The binder covered a largely nonpolar patch on a peroxiredoxin from Pseudomonadota: the exposed face of a helix, an adjoining strand and some nearby loops, with charged residues around the rim. It was a 78-residue minibinder that met this surface mainly through its first two helices.

Target sequence: MTGLTVIVTTPDRVRFRAGLTLAIAQRALGGRVRLYCHEASVALLTQALRDDDDSAALASAGLPDRQGLIAMAQANGVTLIACQTGMAMMGLAMDGLADGVEAGGMMGLLADLGDDRLVTV

Starting binder sequence: SDSESDEERFQKIMIILRAMRYALKEFKGDDEELKEAMKEVLEKLAKLIDTFPPERRKILRELIKEIIKEFEENSKNQ

A model of the two together, with the target as the first chain:
């Protein structure tokens, strides 16, 4: 069972949706799945953003928006990790992030990579 | 007598596949690393659907084939 580690490097909602969707799909196959938001991209793990996804268009298509995808990822056992340096840069505390998000760093993530496939988005 | 677990599992996979399709259209499906990872996941999901009843399996297999074809078409148009 091959694991997956996804690294999100920019605060781009389109890239985040693609990476998170990949993570959820891989988790459905089994094995561990981690998604790590580096530096400024930690803002994507907040509960709400001012200019969030077009929720109406997504709802019409029967698809989750950003917050819905985060909830789906956590419900299926995807580990979401916020860069501690990124949290400091963005002035974010753990209580400003979605429930269940873990704090971590790039070095710890890579030291524990093992045989995971690594995907950067 | 249908199992709610089987129906829930089917609907989850349907949502995942449709979400992947939507994300790749929006992302253009041009990122080689992401495209390769998604194709591998789709191929593995195609094997997972063998645990579904024949009618469900046919629906999922057809959708997976469509998504893979769209990936390949996007690659050619680049």
């Amino acid at each position: 069972m091959t694991g997956l580690t996804v690294i999100v490097t920019t605060p781009d909602r389109v890239r985040f949706r693609a990476g998170l969707t990949l993570a959820i799909a891989q988790r459905a196959l089994g094995g561990r799945v981690r998604l790590y938001c580096h530096e400024a991209s930690v803002a994507l793990l907040t509960q709400a953003l001012r200019d969030d996804d077009d929720s109406a268009a997504l709802a019409s298509a029967g698809l989750p928006d950003r917050q819905g995808l985060i909830a789906m990822a956590q419900a299926n056992g995807v580990t979401l990790i916020a860069c501690q340096t990124g949290m400091a840069m963005m002035g974010l505390a753990m209580d400003g992030l979605a429930d269940g998000v873990e704090a971590g760093g790039m070095m710890g993530l890579l030291a524990d990579l093992g045989d995971d496939r690594l995907v950067t988005v | 007598s249908d199992s709610e677990s089987d129906e829930e599992r089917f609907q989850k996979i349907m949502i995942i596949l449709r979400a992947m399709r939507y994300a790749l259209k929006e992302f253009k499906g041009d990122d080689e690393e992401l495209k390769e990872a998604m194709k591998e996941v789709l191929e593995k999901l195609a094997k997972l659907i063998d645990t579904f009843p024949p009618e469900r399996r046919k629906i999922l297999r057809e959708l997976i084939k469509e998504i893979i074809k769209e990936f390949e078409e996007n690659s050619k148009n680049q």

All structures and binding effects here are presumably reasonable estimates from computation, and none was measured. Substitutions always refer to the binder, and each mutant was compared with the baseline, the best design up to that point.

## Mutant 1: D31Y and A37E

Loop residue D31 formed a salt bridge with target R15, and A37 in helix 2 rested on target L22. According to the prediction, the pair made the binder worse at holding the target.

Y31 lay against R15 and hydrogen-bonded to it, while E37 kept L22, reached target V119 and paired with target R117. Losing the original salt bridge or placing a charge beside nonpolar residues may have been costly, but the two effects could not be separated.

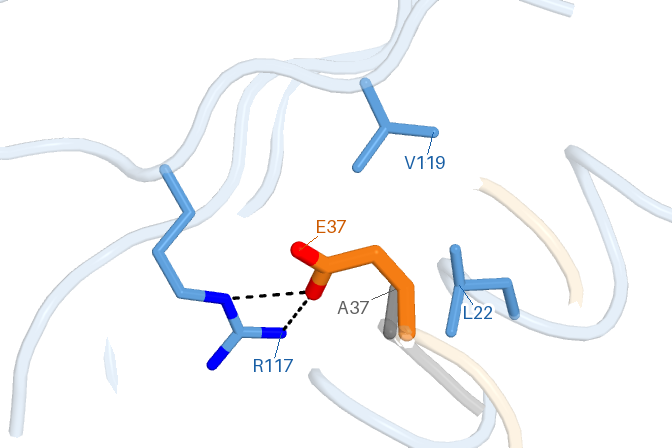
A37E beside target L22, R117 and V119, with the old side chain gray, the new one orange and target residues blue. Here and below, any dashes link polar atoms that lie close in one sampled model; some don't hold up in repeat predictions, and the text doesn't count them.

## Mutant 2: I15Q and K44G

I15 in helix 1 grazed target L63, P64 and M72, and K44 in helix 2 leaned on target L29. Honestly, this mutant looked like a wash in the model.

Q15 settled against M72, while G44 gave up most of the contact with L29. Either both positions were tolerant or their effects cancelled.

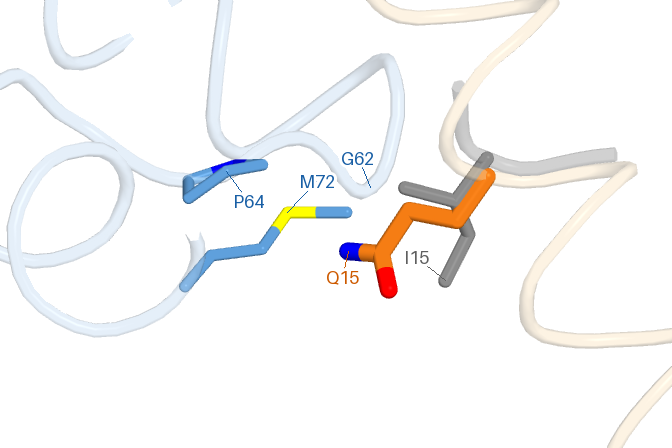
I15Q with target G62, P64 and M72.

## Mutant 3: E33M and E40R

In helix 2, E33 skimmed the target strand from L118 to T120, and E40 formed a salt bridge with target R117. The predicted consequence was preserved binding.

M33 packed against V119, and R40 lay against R117 despite their like charges. Perhaps the added packing offset the repulsion, or the salt bridge had contributed little.

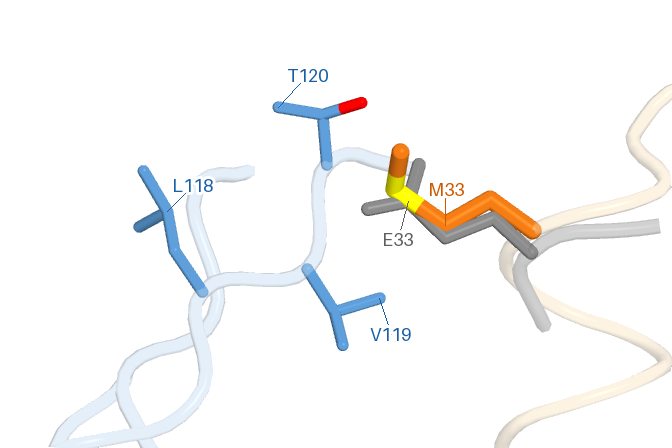
E33M with target L118, V119 and T120.

## Mutant 4: M20W

M20 in helix 1 sat on target T21 and A25. The computed verdict on M20W was a severely impaired binder.

The tryptophan also reached target L22, but binder Y22, M38 and V41 lost contact with target R17, A18 and Q26, respectively. A rigid, bulky ring probably wedged the helices apart where flexible methionine had fitted.

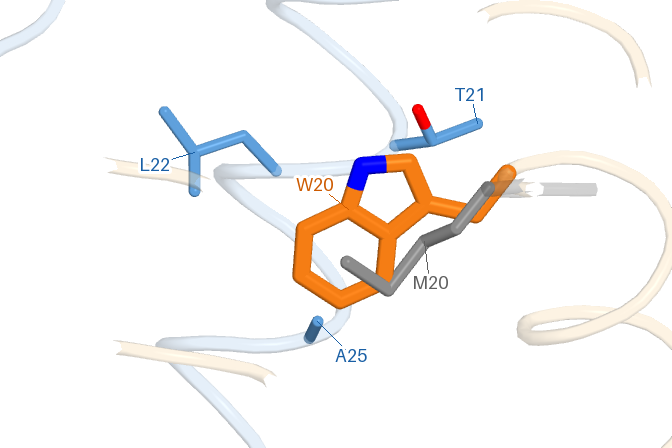
M20W with target T21, L22 and A25.

## Mutant 5: E33W and L45Y

E33 made only glancing contact with the target strand, and L45 in helix 2 touched target L29. The prediction left this mutant about as good as the baseline at holding the target.

W33 hardly engaged the target. Y45 kept L29 and hydrogen-bonded to the backbone of target A25, but binder M20 lost A25 and V41 lost L29. The rings seemed to redistribute contacts without net benefit.

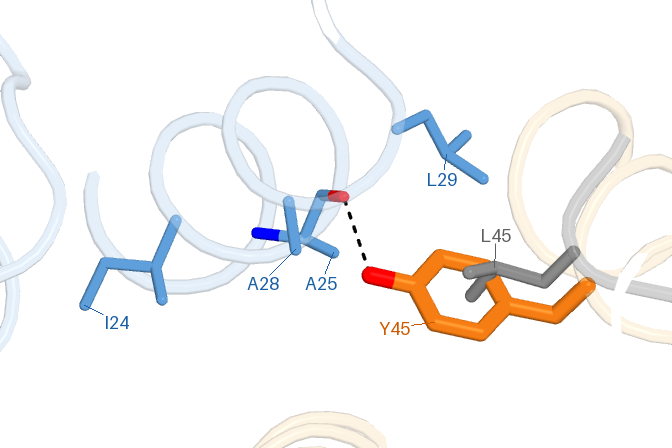
L45Y with target I24, A25, A28 and L29.

## Mutant 6: A19K

A19 in helix 1 just brushed target T21 and L63. In the model, A19K looked like a long step backward.

The lysine extended among target T21, P64, L69 and M72, and binder Y22 lost its packing on target R17. The light contact of alanine probably concealed a cramped, largely nonpolar site that was ill suited to a long, charged side chain.

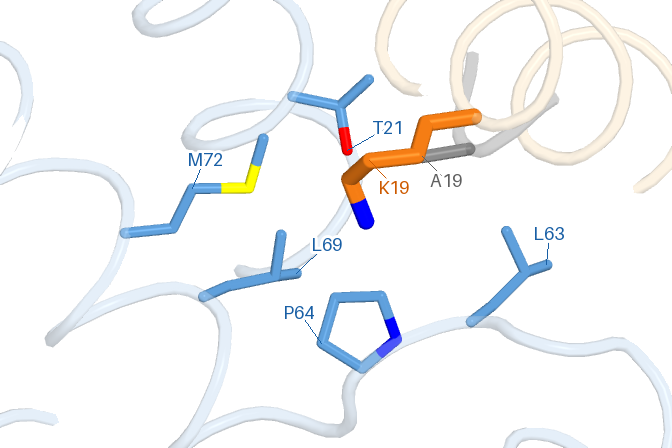
A19K with target T21, L63, P64, L69 and M72.

## Mutant 7: K44Q

K44 in helix 2 lay against target L29. With glutamine in its place, predicted binding was preserved.

Q44 touched the same leucine. Together with the earlier glycine, this suggested that neither the charge nor the length of lysine was essential to this baseline.

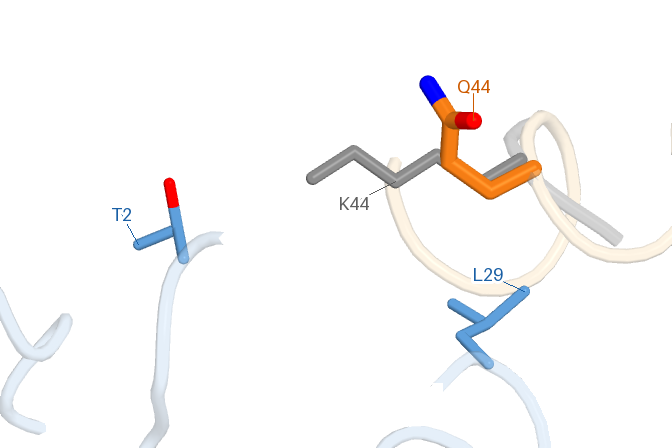
K44Q with target T2 and L29.

## Mutant 8: E40Q

E40 in helix 2 paired with the positive charge of target R117. The computed verdict on E40Q was an equivalent binder.

Glutamine replaced the salt bridge with a hydrogen bond to the same arginine. Since R40 had also been tolerated, charge pairing here probably added little.

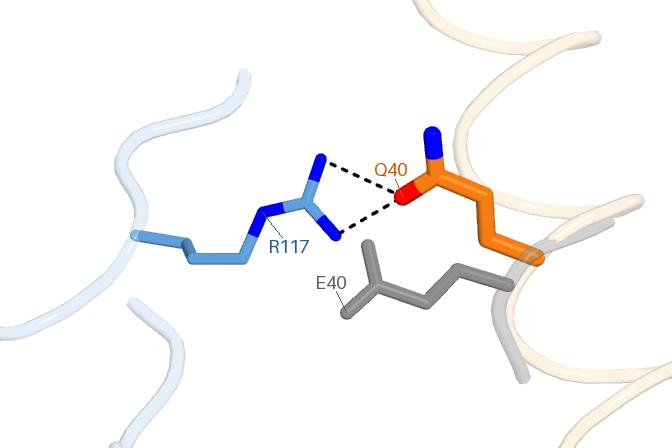
E40Q with target R117.

## Mutant 9: L34F

L34 in helix 2 sat between target L22 and V121. According to the prediction, L34F made the binder better at holding the target, and it became the baseline.

Phenylalanine kept those contacts and extended to target A18 and V119. Its broad ring probably filled the nonpolar hollow between the target's helix and strand more completely. Elsewhere, binder Y22 gained a hydrogen bond to target D54 and binder A23 met target R17, although M20 and M38 lost some packing.

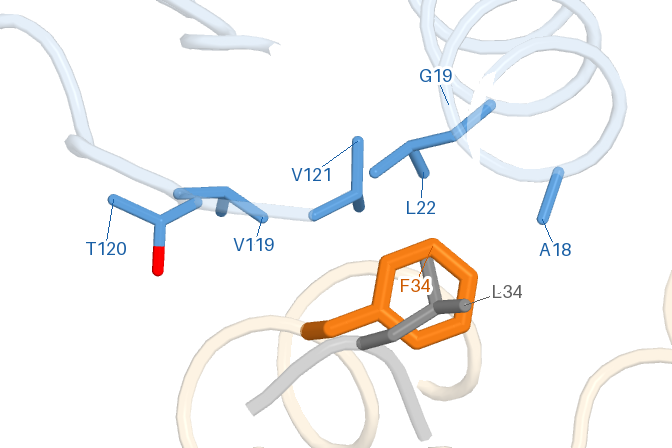
L34F with target A18, G19, L22, V119, T120 and V121.

## Mutant 10: V41M

V41 in helix 2 nestled among target L22, A25, Q26 and L29. Added to the new baseline, V41M looked like a step backward in the model.

Methionine found no new partners, while binder R18, A23 and A37 lost contact with target L63, R17 and R117, respectively. Compact valine probably filled the site already, so extra length may have shifted the binder.

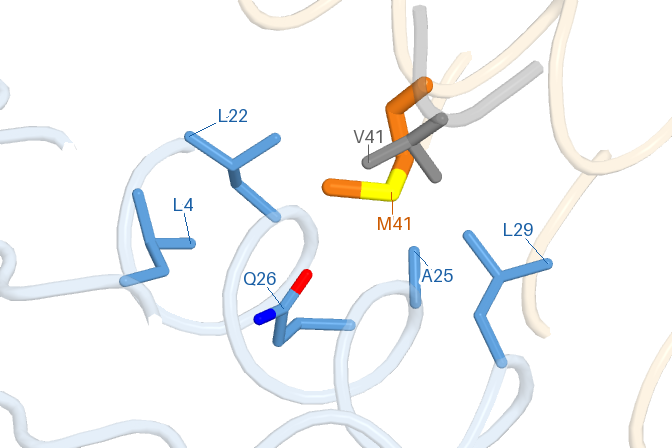
V41M with target L4, L22, A25, Q26 and L29.

## Mutant 11: A19E

A19 in helix 1 lightly touched target T21, L63 and L69. The predicted consequence of A19E was greatly weakened binding.

Glutamate formed a salt bridge with target R17 and pressed against T21, L63, P64 and L69. Meanwhile, binder Y22 lost its hydrogen bond to target D54, and binder A23 lost R17. Both charges had now fared badly here, pointing to crowding or the cost of burying a charge.

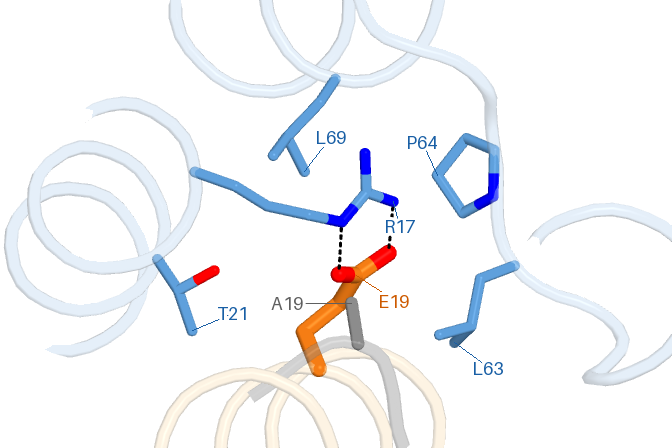
A19E with target R17, T21, L63, P64 and L69.

## Mutant 12: A23I

A23 in helix 1 lay against target R17 and A18. The computed verdict on A23I was a badly impaired binder.

Isoleucine added contact with target T21, but binder M20 lost that residue and V41 lost target L22. The helices probably approached too closely here to admit a branched side chain, even a nonpolar one.

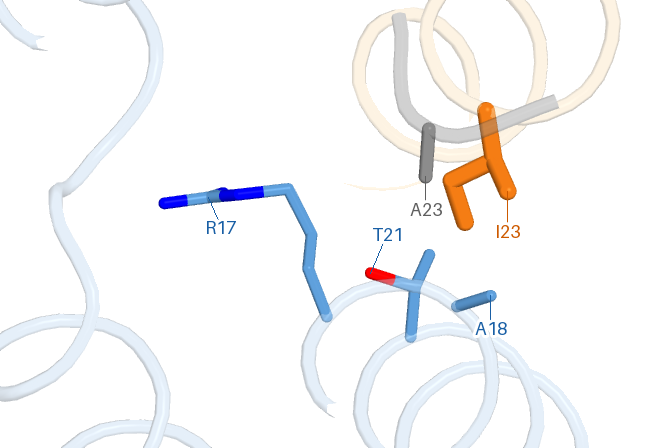
A23I with target R17, A18 and T21.

## Mutant 13: R18K and E70I

R18 in helix 1 touched target L63 and hydrogen-bonded to the backbone of target A61, while E70 in helix 3 had no lasting contact with the target. The prediction made this mutant better at holding the target, so both substitutions joined L34F in the baseline.

K18 lost the hydrogen bond and only grazed L63, and I70 stayed off the interface. Elsewhere, binder K12 hydrogen-bonded to target N76, F27 reached target V121 and E33 paired with target R117. The binder may have settled differently, but the substituted residues' own contacts did not explain the gain, and neither could be credited alone.

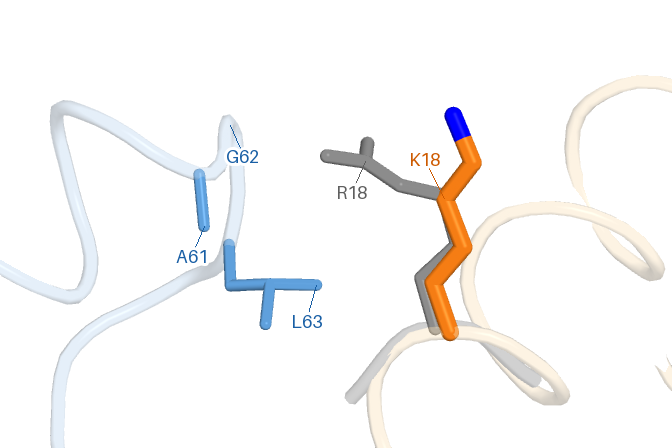
R18K with target A61, G62 and L63.

## Mutant 14: A19E and K44Q

In this baseline, A19 in helix 1 brushed target T21 and L63, and K44 in helix 2 touched target M1 and L29. The modelled mutant looked like a large step backward.

E19 again paired with target R17 and pushed in beside target P64 and L69, while Q44 kept only L29. Binder F27 lost target V121, and E33 lost its salt bridge. The earlier single substitutions made A19E the likelier cause.

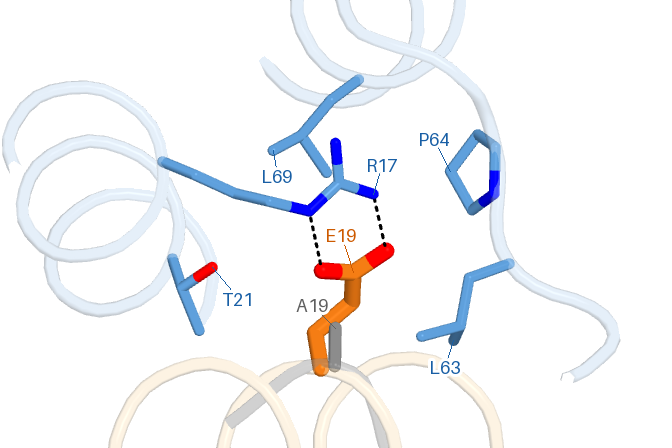
A19E with target R17, T21, L63, P64 and L69.

## Mutant 15: A19E

This mutant retained K44 and replaced only A19, with its light contacts to target T21 and L63. The predicted consequence was weakened binding, though less drastically than with the pair.

E19 paired with target R17 and hydrogen-bonded to T21, while binder A23 shifted from target A18 toward T21. Even these polar partners apparently could not repay the cost of fitting glutamate into the site.

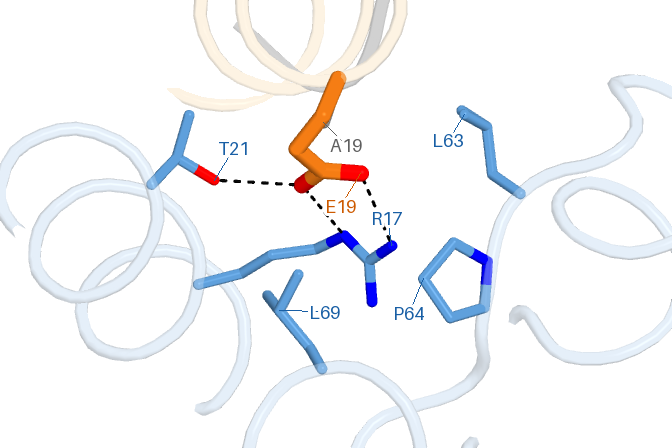
A19E with target R17, T21, L63, P64 and L69.

## Mutant 16: E26K

E26, at the end of helix 1, rested on target V14. The computed verdict on E26K was an equivalent binder.

Lysine only skimmed V14 and target D54, forming no salt bridge. Tolerance of the charge reversal suggested an exposed position that contributed little.

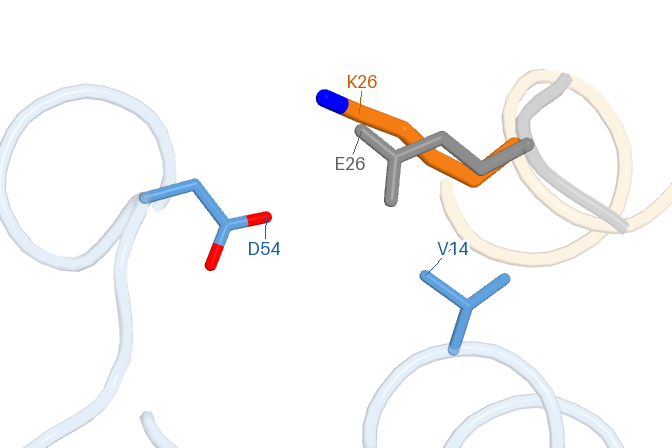
E26K with target V14 and D54.

## Mutant 17: A23I and A37V

A23 in helix 1 touched target R17 and A18, and A37 in helix 2 touched target L22. According to the prediction, enlarging both made the binder worse at holding the target.

I23 again reached target T21, and V37 added target R117 and V119, but binder F27 lost target V121. Crowding at position 23 could account for the decline, leaving the effect of A37V uncertain.

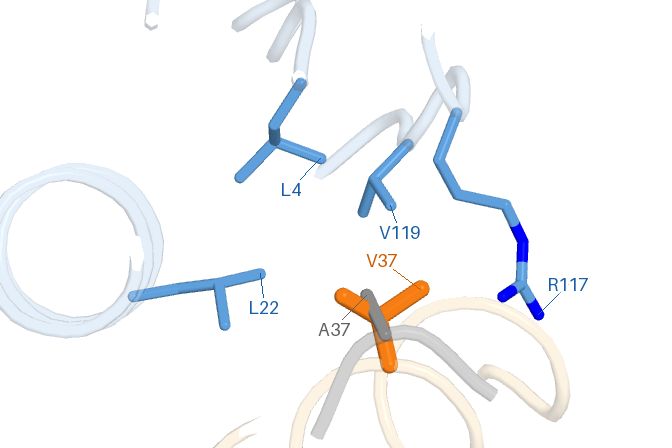
A37V with target L4, L22, R117 and V119.

## Mutant 18: F34L and L45V

In helix 2, F34 covered target L22, V119 and V121, and L45 touched target L29. Honestly, this mutant looked like a major step backward in the model.

L34 retained only V121, while V45 still reached L29. Binder F27, E33 and V41 lost contact with target V121, R117 and L29, respectively. The decline fitted the earlier benefit of phenylalanine, although shortening residue 45 may have contributed.

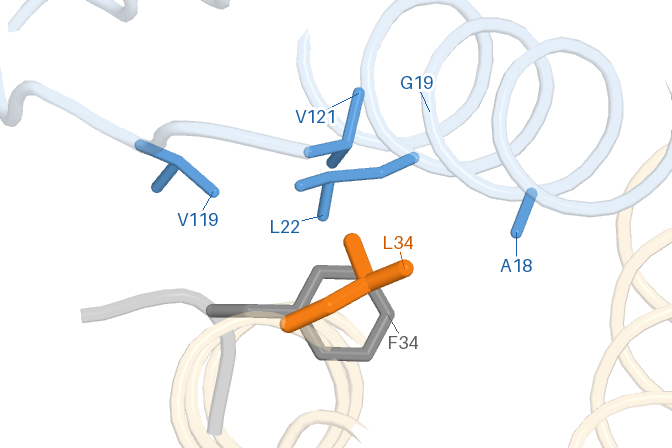
F34L with target A18, G19, L22, V119 and V121.

## What this target wants from a binder

The best design was mutant 13, carrying R18K, L34F and E70I. It was predicted to bind far better than the starting design, with a confidently modelled interface.

Final binder sequence: SDSESDEERFQKIMIILKAMRYALKEFKGDDEEFKEAMKEVLEKLAKLIDTFPPERRKILRELIKEIIKIFEENSKNQ

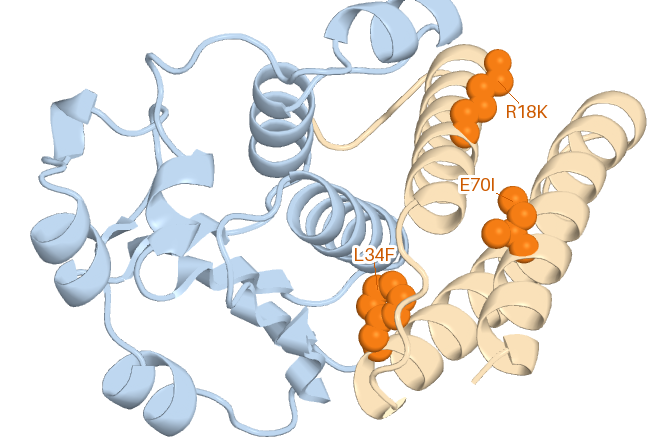
The final complex, with the target pale blue, the binder pale orange and side chains that differ from the start shown as orange spheres.

The predictions favored a nonpolar core fitted closely around the target helix. The clearest gain came from phenylalanine at binder position 34, against target L22, V119 and V121. Flexible M20 suited target T21 and A25, and compact V41 suited the surface from target L22 to L29. Binder I16, Y22, F27 and M38 supplied further packing, though they were never varied. K18 and I70 were favored as a pair, for reasons that remained unclear.

At the rim, binder K12 and Y22 hydrogen-bonded to target N76 and D54, and E33 and E40 paired with target R117. Binder positions 15, 26, 33, 40 and 44 accepted quite different side chains in at least some designs, with little predicted change.

The predictions favored keeping alanine at positions 19 and 23. They argued against either charge at 19, branched bulk at 23, tryptophan at 20 and methionine at 41. At such close-fitting sites, the contacts a larger residue gained tended to come at the expense of others across the interface.